# Nanobody substitutions against a DUF3883 domain-containing protein

Target, a bacterial DUF3883 domain-containing protein: MSEWSTRSLSIEARNQSLGEAGEQFVLNFERARPIHAGRDALAEHIEQVSATVGPSAGFDIRSFEASGADRVIEVKTNKYGKNTPFFVSPNELRFSRDNAAHYFLYQIFRFRSGPRVFALQGHLAESCVLAPSAFVARPF

Starting nanobody, numbered sequentially like the target: EVKLVESGGGLVQPGGSLRLSCAASGSISSLLSIGWYRQTPGKQRDLVADISNTGVLYYGDSVKGRFTISRDNTKNTVYLQMNSLKPEDTAVYYCYGESRTLDDYWGQGTQVTVSS

Folding the sequences together gives this model.
Amino acid sequence: MSEWSTRSLSIEARNQSLGEAGEQFVLNFERARPIHAGRDALAEHIEQVSATVGPSAGFDIRSFEASGADRVIEVKTNKYGKNTPFFVSPNELRFSRDNAAHYFLYQIFRFRSGPRVFALQGHLAESCVLAPSAFVARPF
Amino acid sequence: EVKLVESGGGLVQPGGSLRLSCAASGSISSLLSIGWYRQTPGKQRDLVADISNTGVLYYGDSVKGRFTISRDNTKNTVYLQMNSLKPEDTAVYYCYGESRTLDDYWGQGTQVTVSS
Repeated sequence: MSEWSTRSLSIEARNQSLGEAGEQFVLNFERARPIHAGRDALAEHIEQVSATVGPSAGFDIRSFEASGADRVIEVKTNKYGKNTPFFVSPNELRFSRDNAAHYFLYQIFRFRSGPRVFALQGHLAESCVLAPSAFVARPF
Repeated sequence: EVKLVESGGGLVQPGGSLRLSCAASGSISSLLSIGWYRQTPGKQRDLVADISNTGVLYYGDSVKGRFTISRDNTKNTVYLQMNSLKPEDTAVYYCYGESRTLDDYWGQGTQVTVSS
């Protein structure tokens, strides 16, 4: 198992490190895709937006289809199976609806033992079972 | 895993038509996209047309208006209708699919030759 896995890290610290590693994995994979399709120039423009703009960008990586159209990617990373639940915010859900033609969510699973990817495309409500996990409260 | 098998290539005169078929061994609805590339000797493969799982279409500029991509999910088959064929359309045509696991699948290729 990789040196990333350690019991001495807090759960929050391990989750942040896992998320960073997952985004790097996807960035590297996406940079290879345009080359595979014979479009090396597109690889130059692939950007880890979460790093350059920050977490408020609404997605993690800007990539491209072989056609040159945008592919905007949200990355969720875990060390368990494909069916592991992941969290989405109302903003992320809305972003997936408003950008459905170009939106992808890449779930990286079994990260420590051999990373695998499962991609969801489009509005997340069309491909996910959603359950509420938090509420915003206001007094009367 | 998806296996893609092309058919329908052949020799045709300029101005003629051909219909290529790509049969998939697995459900094509499980792919993020499926479509066609073509390659002439000594050149890189060019994207000809594709159709995404959500129905978004793309056509290369040189084929737009002449070629039509379509799919039949009940037959697990994607079609490329090629009309008004020109000598520059001569190439090996490959069916191509991108899976939800981000694997790329390629067919064996089928030759299309447009010649008088």

Every structure and binding effect here is a computed estimate, presumably reasonable but never measured.

## The CDR3 loop

Problem: In the binder's CDR3, Arg100 packs against target Phe118 and hydrogen-bonds to the Ala119 backbone, while Thr101 grazes target Val117. What do Arg100Glu and Thr101Arg do together?

Solution: The calculation disfavors the mutant, so the starting design remains the incumbent, the best so far. No reliable pose emerges, leaving the cause unclear.

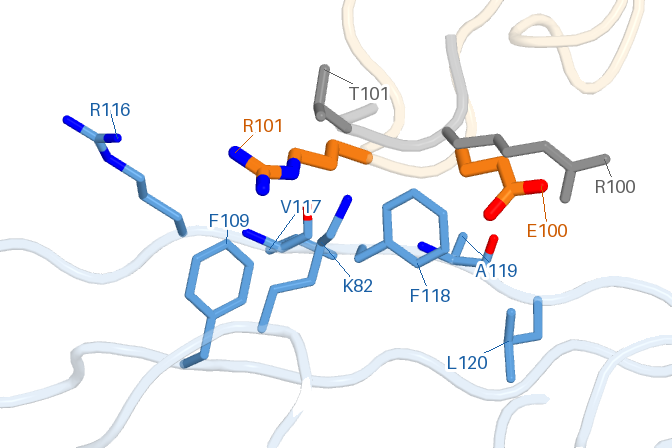
Arg100Glu and Thr101Arg overlaid on the earlier pose near target Val117, Phe118 and Ala119, with old side chains gray, new ones orange and target residues blue. Dashes in these pictures mark polar contacts in a single prediction; the text counts only contacts that most of the models share.

Problem: Binder Asp104, also in CDR3, only brushes target His36. How does Asp104Tyr fare?

Solution: It is predicted to stabilize the complex and joins the incumbent. Tyr104 packs against and hydrogen-bonds to target Arg33, probably using reach that aspartate lacks.

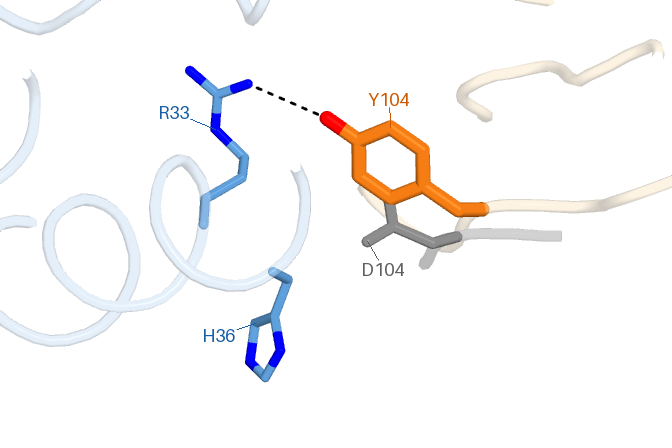
Asp104Tyr with target Arg33 and His36.

Problem: The binder's CDR2 residue Tyr58 rests on target Ser67. Its CDR3 residue Glu98 starts out salt-bridged to target Arg33 and Arg71, close to the like-charged Glu65. What follows from Tyr58Ser with Glu98Tyr?

Solution: The pair is strongly disfavored by the calculation and dropped. Without a dependable pose, losing the acid between the arginines is only a plausible explanation.

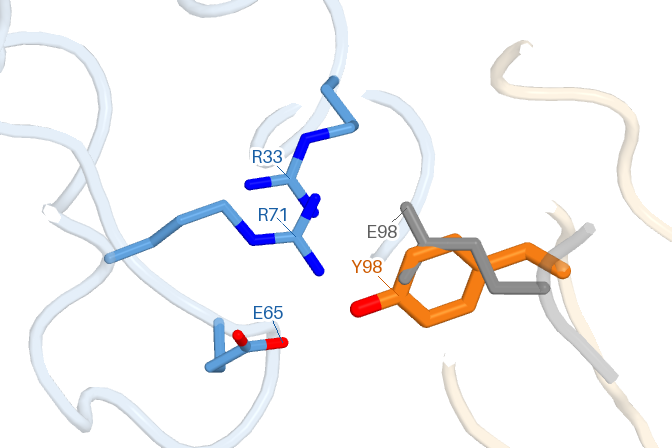
Glu98Tyr overlaid on the earlier pose, with target Arg33, Glu65 and Arg71.

## CDR2 and the Ser67 loop

Problem: Binder Asn53 hardly reaches target Gln121, and Tyr58 still lies against Ser67. What about Asn53Leu with Tyr58Ile?

Solution: These substitutions are predicted to destabilize the complex, and the incumbent stays. The mutant cannot be placed with confidence, so contacts offer no explanation.

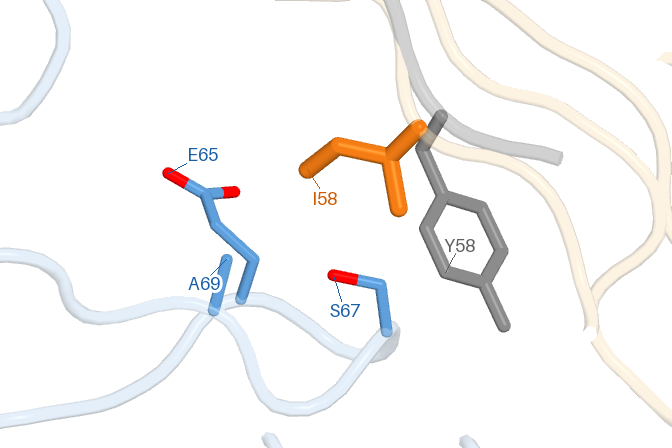
Tyr58Ile with target Glu65, Ser67 and Ala69.

Problem: What if Tyr58Asn alone replaces the binder's ring on target Ser67?

Solution: The calculation shows no real preference, so Tyr58 stays. Asn58 packs on Ser67 and adds a hydrogen bond to it, which may offset the lost ring.

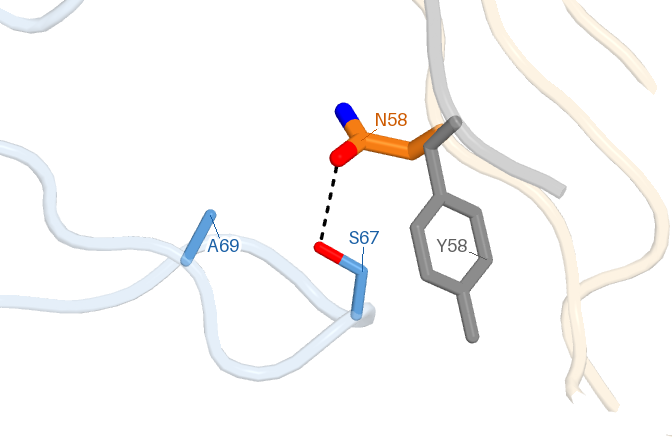
Tyr58Asn with target Ser67 and Ala69.

Problem: Binder Thr54 packs against target Gln121. How does Thr54Ile fare alongside Tyr58His, at the Ser67 contact?

Solution: Strongly favored by the calculation, this mutant becomes the incumbent. Ile54 stays on Gln121, while His58 touches Glu65 as well as Ser67. Elsewhere, binder Ser52 gains a hydrogen bond to Gln121, Leu102 reaches Ala119, and Tyr104 reaches Pro34. The whole interface may fit more closely, but neither substitution can be credited alone.

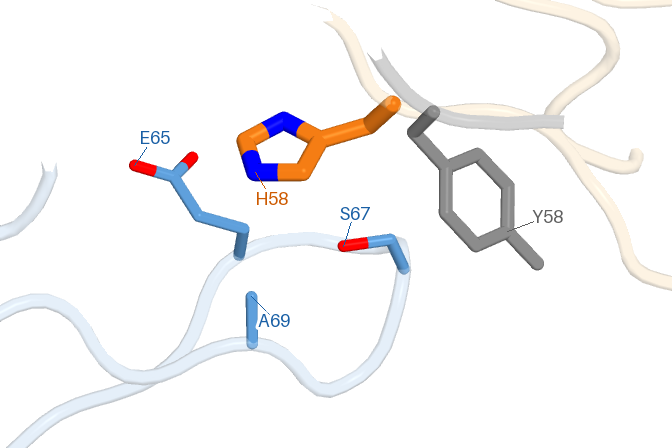
Tyr58His with target Glu65, Ser67 and Ala69.

## The Phe118 to Gln121 strand

Problem: Binder Tyr96 has no lasting target contact, whereas Arg100 packs on Phe118 and pairs backbones with Ala119. What do Tyr96Thr and Arg100Gly do?

Solution: Predicted stability is about unchanged, and neither is kept. Thr96 likewise makes no steady contact. Gly100 loses Phe118 but retains the backbone bond, suggesting that the arginine side chain is dispensable. Binder Tyr37 picks up target Ala66, while Tyr104 leaves Pro34.

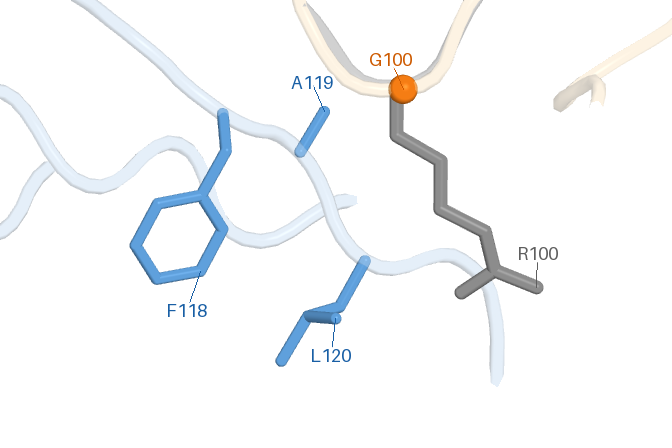
Arg100Gly with target Phe118, Ala119 and Leu120.

Problem: In CDR2, binder Ser52 hydrogen-bonds to target Gln121. What is the effect of Ser52Gln?

Solution: The calculation rates it level with the incumbent, which stays. Gln52 packs on Gln121 and hydrogen-bonds to both it and Glu65. Those gains may be cancelled as binder Leu102 loses Ala119 and Tyr104 loses Pro34.

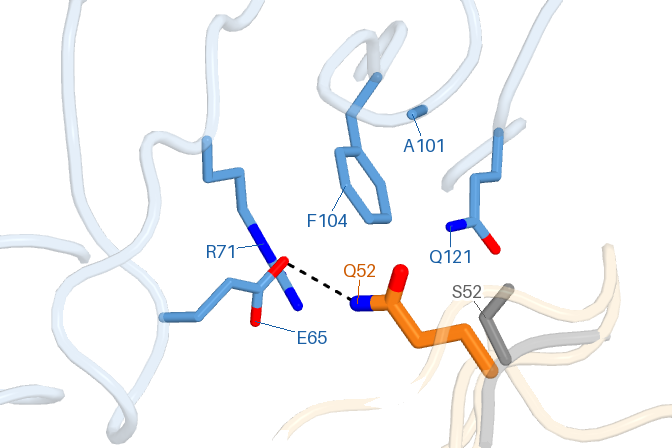
Ser52Gln with target Glu65 and Gln121.

Problem: How does Arg100Lys affect the binder's contact with target Phe118 and Ala119?

Solution: It is neither favored nor disfavored by the calculation, and is set aside. Lys100 preserves the packing and backbone bond, probably explaining the tie, although Tyr104 loses its Arg33 hydrogen bond and Pro34 contact.

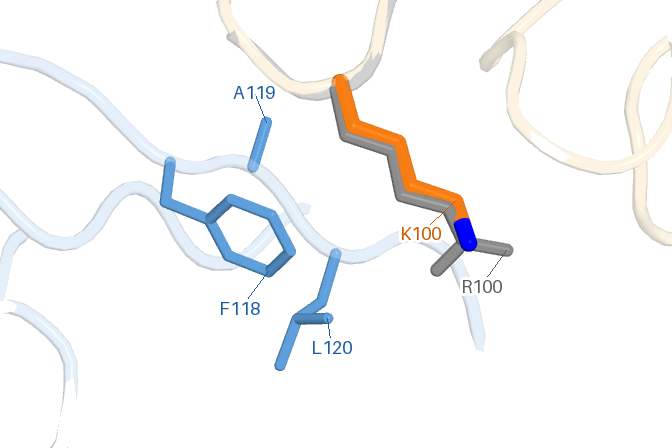
Arg100Lys with target Phe118, Ala119 and Leu120.

Problem: In the binder's CDR2, Ser52 bonds to target Gln121 and Val56 touches target Ala101. What happens with Ser52Asn and Val56Tyr?

Solution: The calculation disfavors the pair, and it is discarded. Asn52 packs on Gln121 without the hydrogen bond, and Tyr56 stays on Ala101. Binder Tyr104 gains Ile35, but His58 loses Glu65 and Leu102 loses Ala119. The added bulk may unsettle neighboring contacts, though either substitution could be responsible.

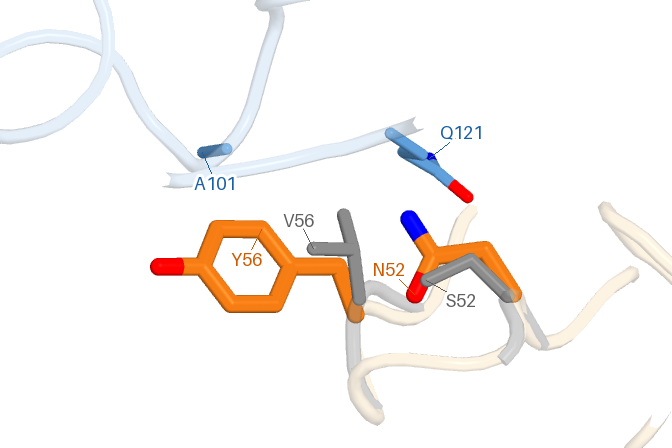
Ser52Asn and Val56Tyr with target Ala101 and Gln121.

Problem: The binder's CDR1 residue Leu32 lies on target Phe104 and Ala119, and Ile54 on Gln121. What do Leu32Arg and Ile54Val bring?

Solution: Together they are predicted to destabilize the complex, so neither is adopted. Val54 still touches Gln121. Arg32 keeps Phe104 and hydrogen-bonds to Gln121, but loses Ala119 and approaches target Arg71, where repulsion is a likely cost. Tyr104 also loses its bond to Arg33.

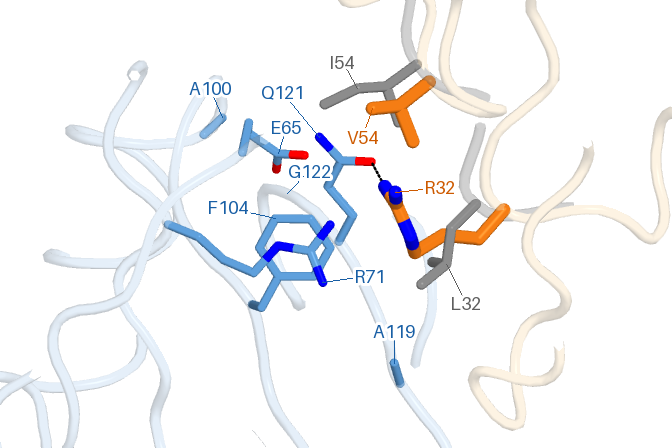
Leu32Arg and Ile54Val with target Arg71, Phe104, Ala119 and Gln121.

## Around Arg33 and Arg71

Problem: Binder Glu98 now forms a salt bridge with target Arg71, near Glu65, and Arg100 lies along Phe118 and Ala119. How do Glu98Arg and Arg100Lys fare?

Solution: A large destabilization is predicted, and the incumbent stands. The pose shifts, Arg98 presses against the like-charged Arg33, and the Leu32 contact with Ala119 and Tyr104 bond to Arg33 disappear. Lys100 keeps its contacts and was neutral alone, so the charge reversal is the likely cause.

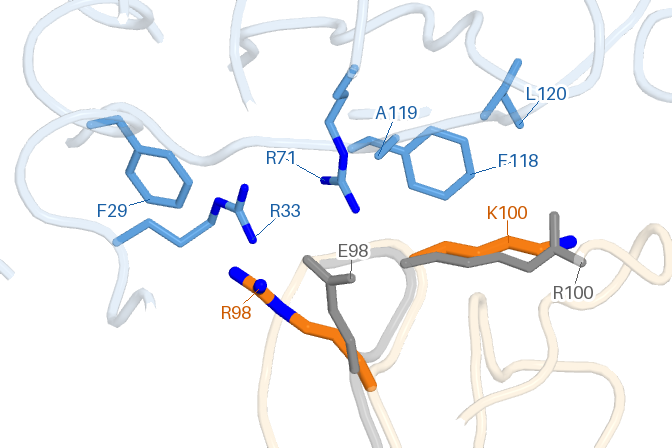
Glu98Arg and Arg100Lys with target Arg33, Arg71, Phe118 and Ala119.

Problem: Binder Ile54 touches target Gln121, while Leu102 in CDR3 packs among target Phe29, Tyr106, Val117 and Ala119. What do Ile54Arg and Leu102Ile do?

Solution: This mutant is disfavored by the calculation and left behind. Arg54 keeps Gln121, reaches Gly122 and forms a salt bridge with Glu126, but Ser52 loses its Gln121 bond. Ile102 trades Val117 and Ala119 for Arg33. Poorer filling of this hydrophobic patch may contribute.

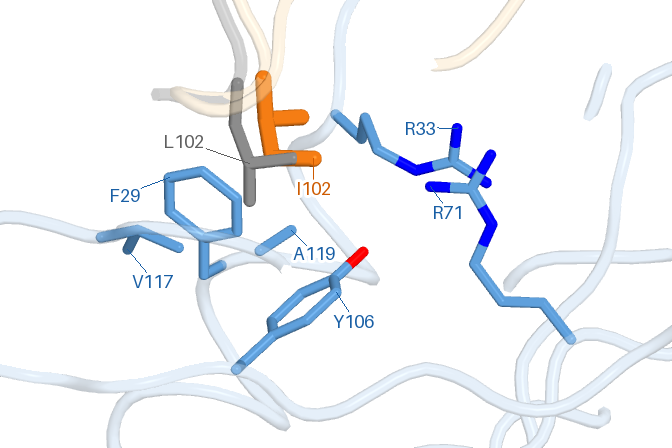
Leu102Ile with target Phe29, Arg33, Tyr106, Val117 and Ala119.

Problem: With binder Arg100 along target Phe118 and Ala119, and Leu102 in that same patch, what comes of Arg100Gln and Leu102Phe?

Solution: The pair is predicted to stabilize the complex and enters the incumbent. Gln100 keeps the old contacts and adds a hydrogen bond to the Ala119 backbone. Phe102 retains leucine's partners and adds Arg33, while Thr101 gains Phe118. Fuller packing plausibly outweighs the lost links from Glu98 to Arg71 and Tyr104 to Arg33, though neither substitution was tried alone.

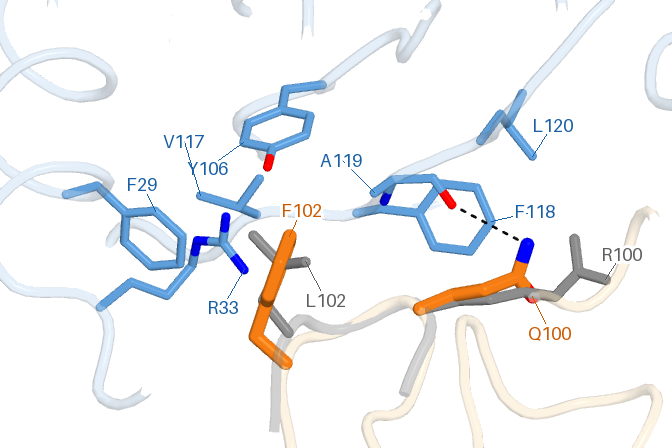
Arg100Gln and Leu102Phe with target Phe29, Arg33, Tyr106, Val117, Phe118 and Ala119.

Problem: Binder Ser52 still hydrogen-bonds to target Gln121. How does Ser52Phe compare?

Solution: Predicted stability barely moves, so serine stays. Phe52 swaps the bond for packing on Glu65, Phe104 and Gln121, apparently an even trade. Glu98 regains Arg71, while Thr101 loses Phe118.

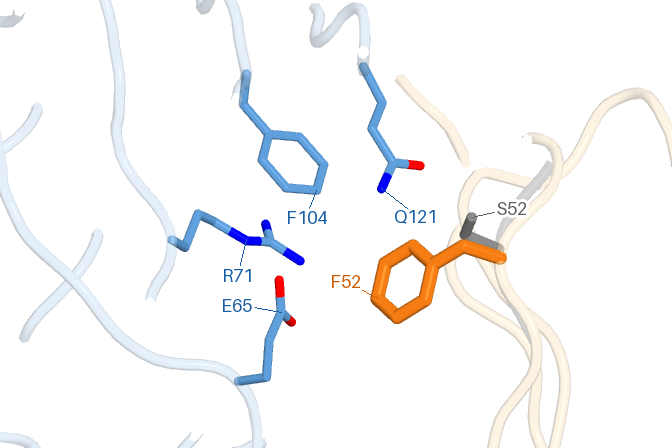
Ser52Phe with target Glu65, Arg71, Phe104 and Gln121.

## What this target wants

The best design carries Thr54Ile, Tyr58His, Arg100Gln, Leu102Phe and Asp104Tyr. The calculation strongly favors it over the start and models its interface confidently.

Final sequence: EVKLVESGGGLVQPGGSLRLSCAASGSISSLLSIGWYRQTPGKQRDLVADISNIGVLHYGDSVKGRFTISRDNTKNTVYLQMNSLKPEDTAVYYCYGESQTFDYYWGQGTQVTVSS

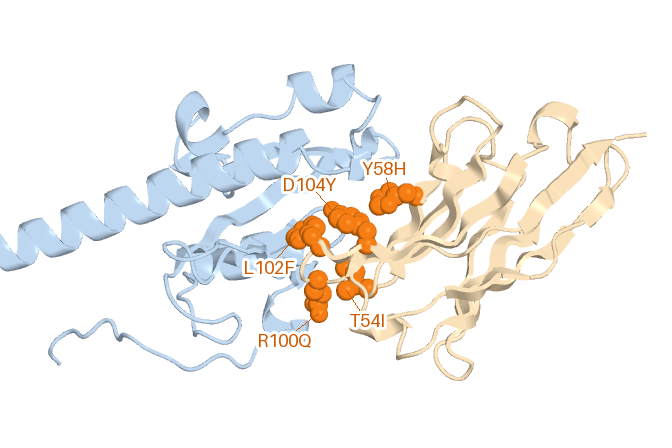
The final complex, with the target pale blue, the binder pale orange and substituted side chains as orange spheres.

In the binder's CDR3, the predictions favor an acid at 98 facing target Arg33 and Arg71, a large hydrophobic residue at 102 against Phe29, Tyr106 and Val117, and tyrosine at 104 near Arg33 and Pro34. Position 100 pairs backbones with Ala119 and accepts several side chains, with glutamine favored alongside Phe102. Binder Thr101 and Asp103, never varied alone, bond to target Arg116.

In CDR2, the predictions favor Ile54 on target Gln121 together with His58 against Glu65 and Ser67. Position 52 accepts serine, glutamine or phenylalanine. Binder Leu32 supplies hydrophobic packing on Phe104 and Ala119, Val56 touches Ala101, and framework Leu47 covers Ala66 and Ser67.

The predictions argue most clearly against replacing Glu98 and, more tentatively, against a positive charge at 32 near target Arg71. Extra hydrogen bonds or salt bridges offer no predicted gain in the mutants where they come with lost packing or bonds nearby.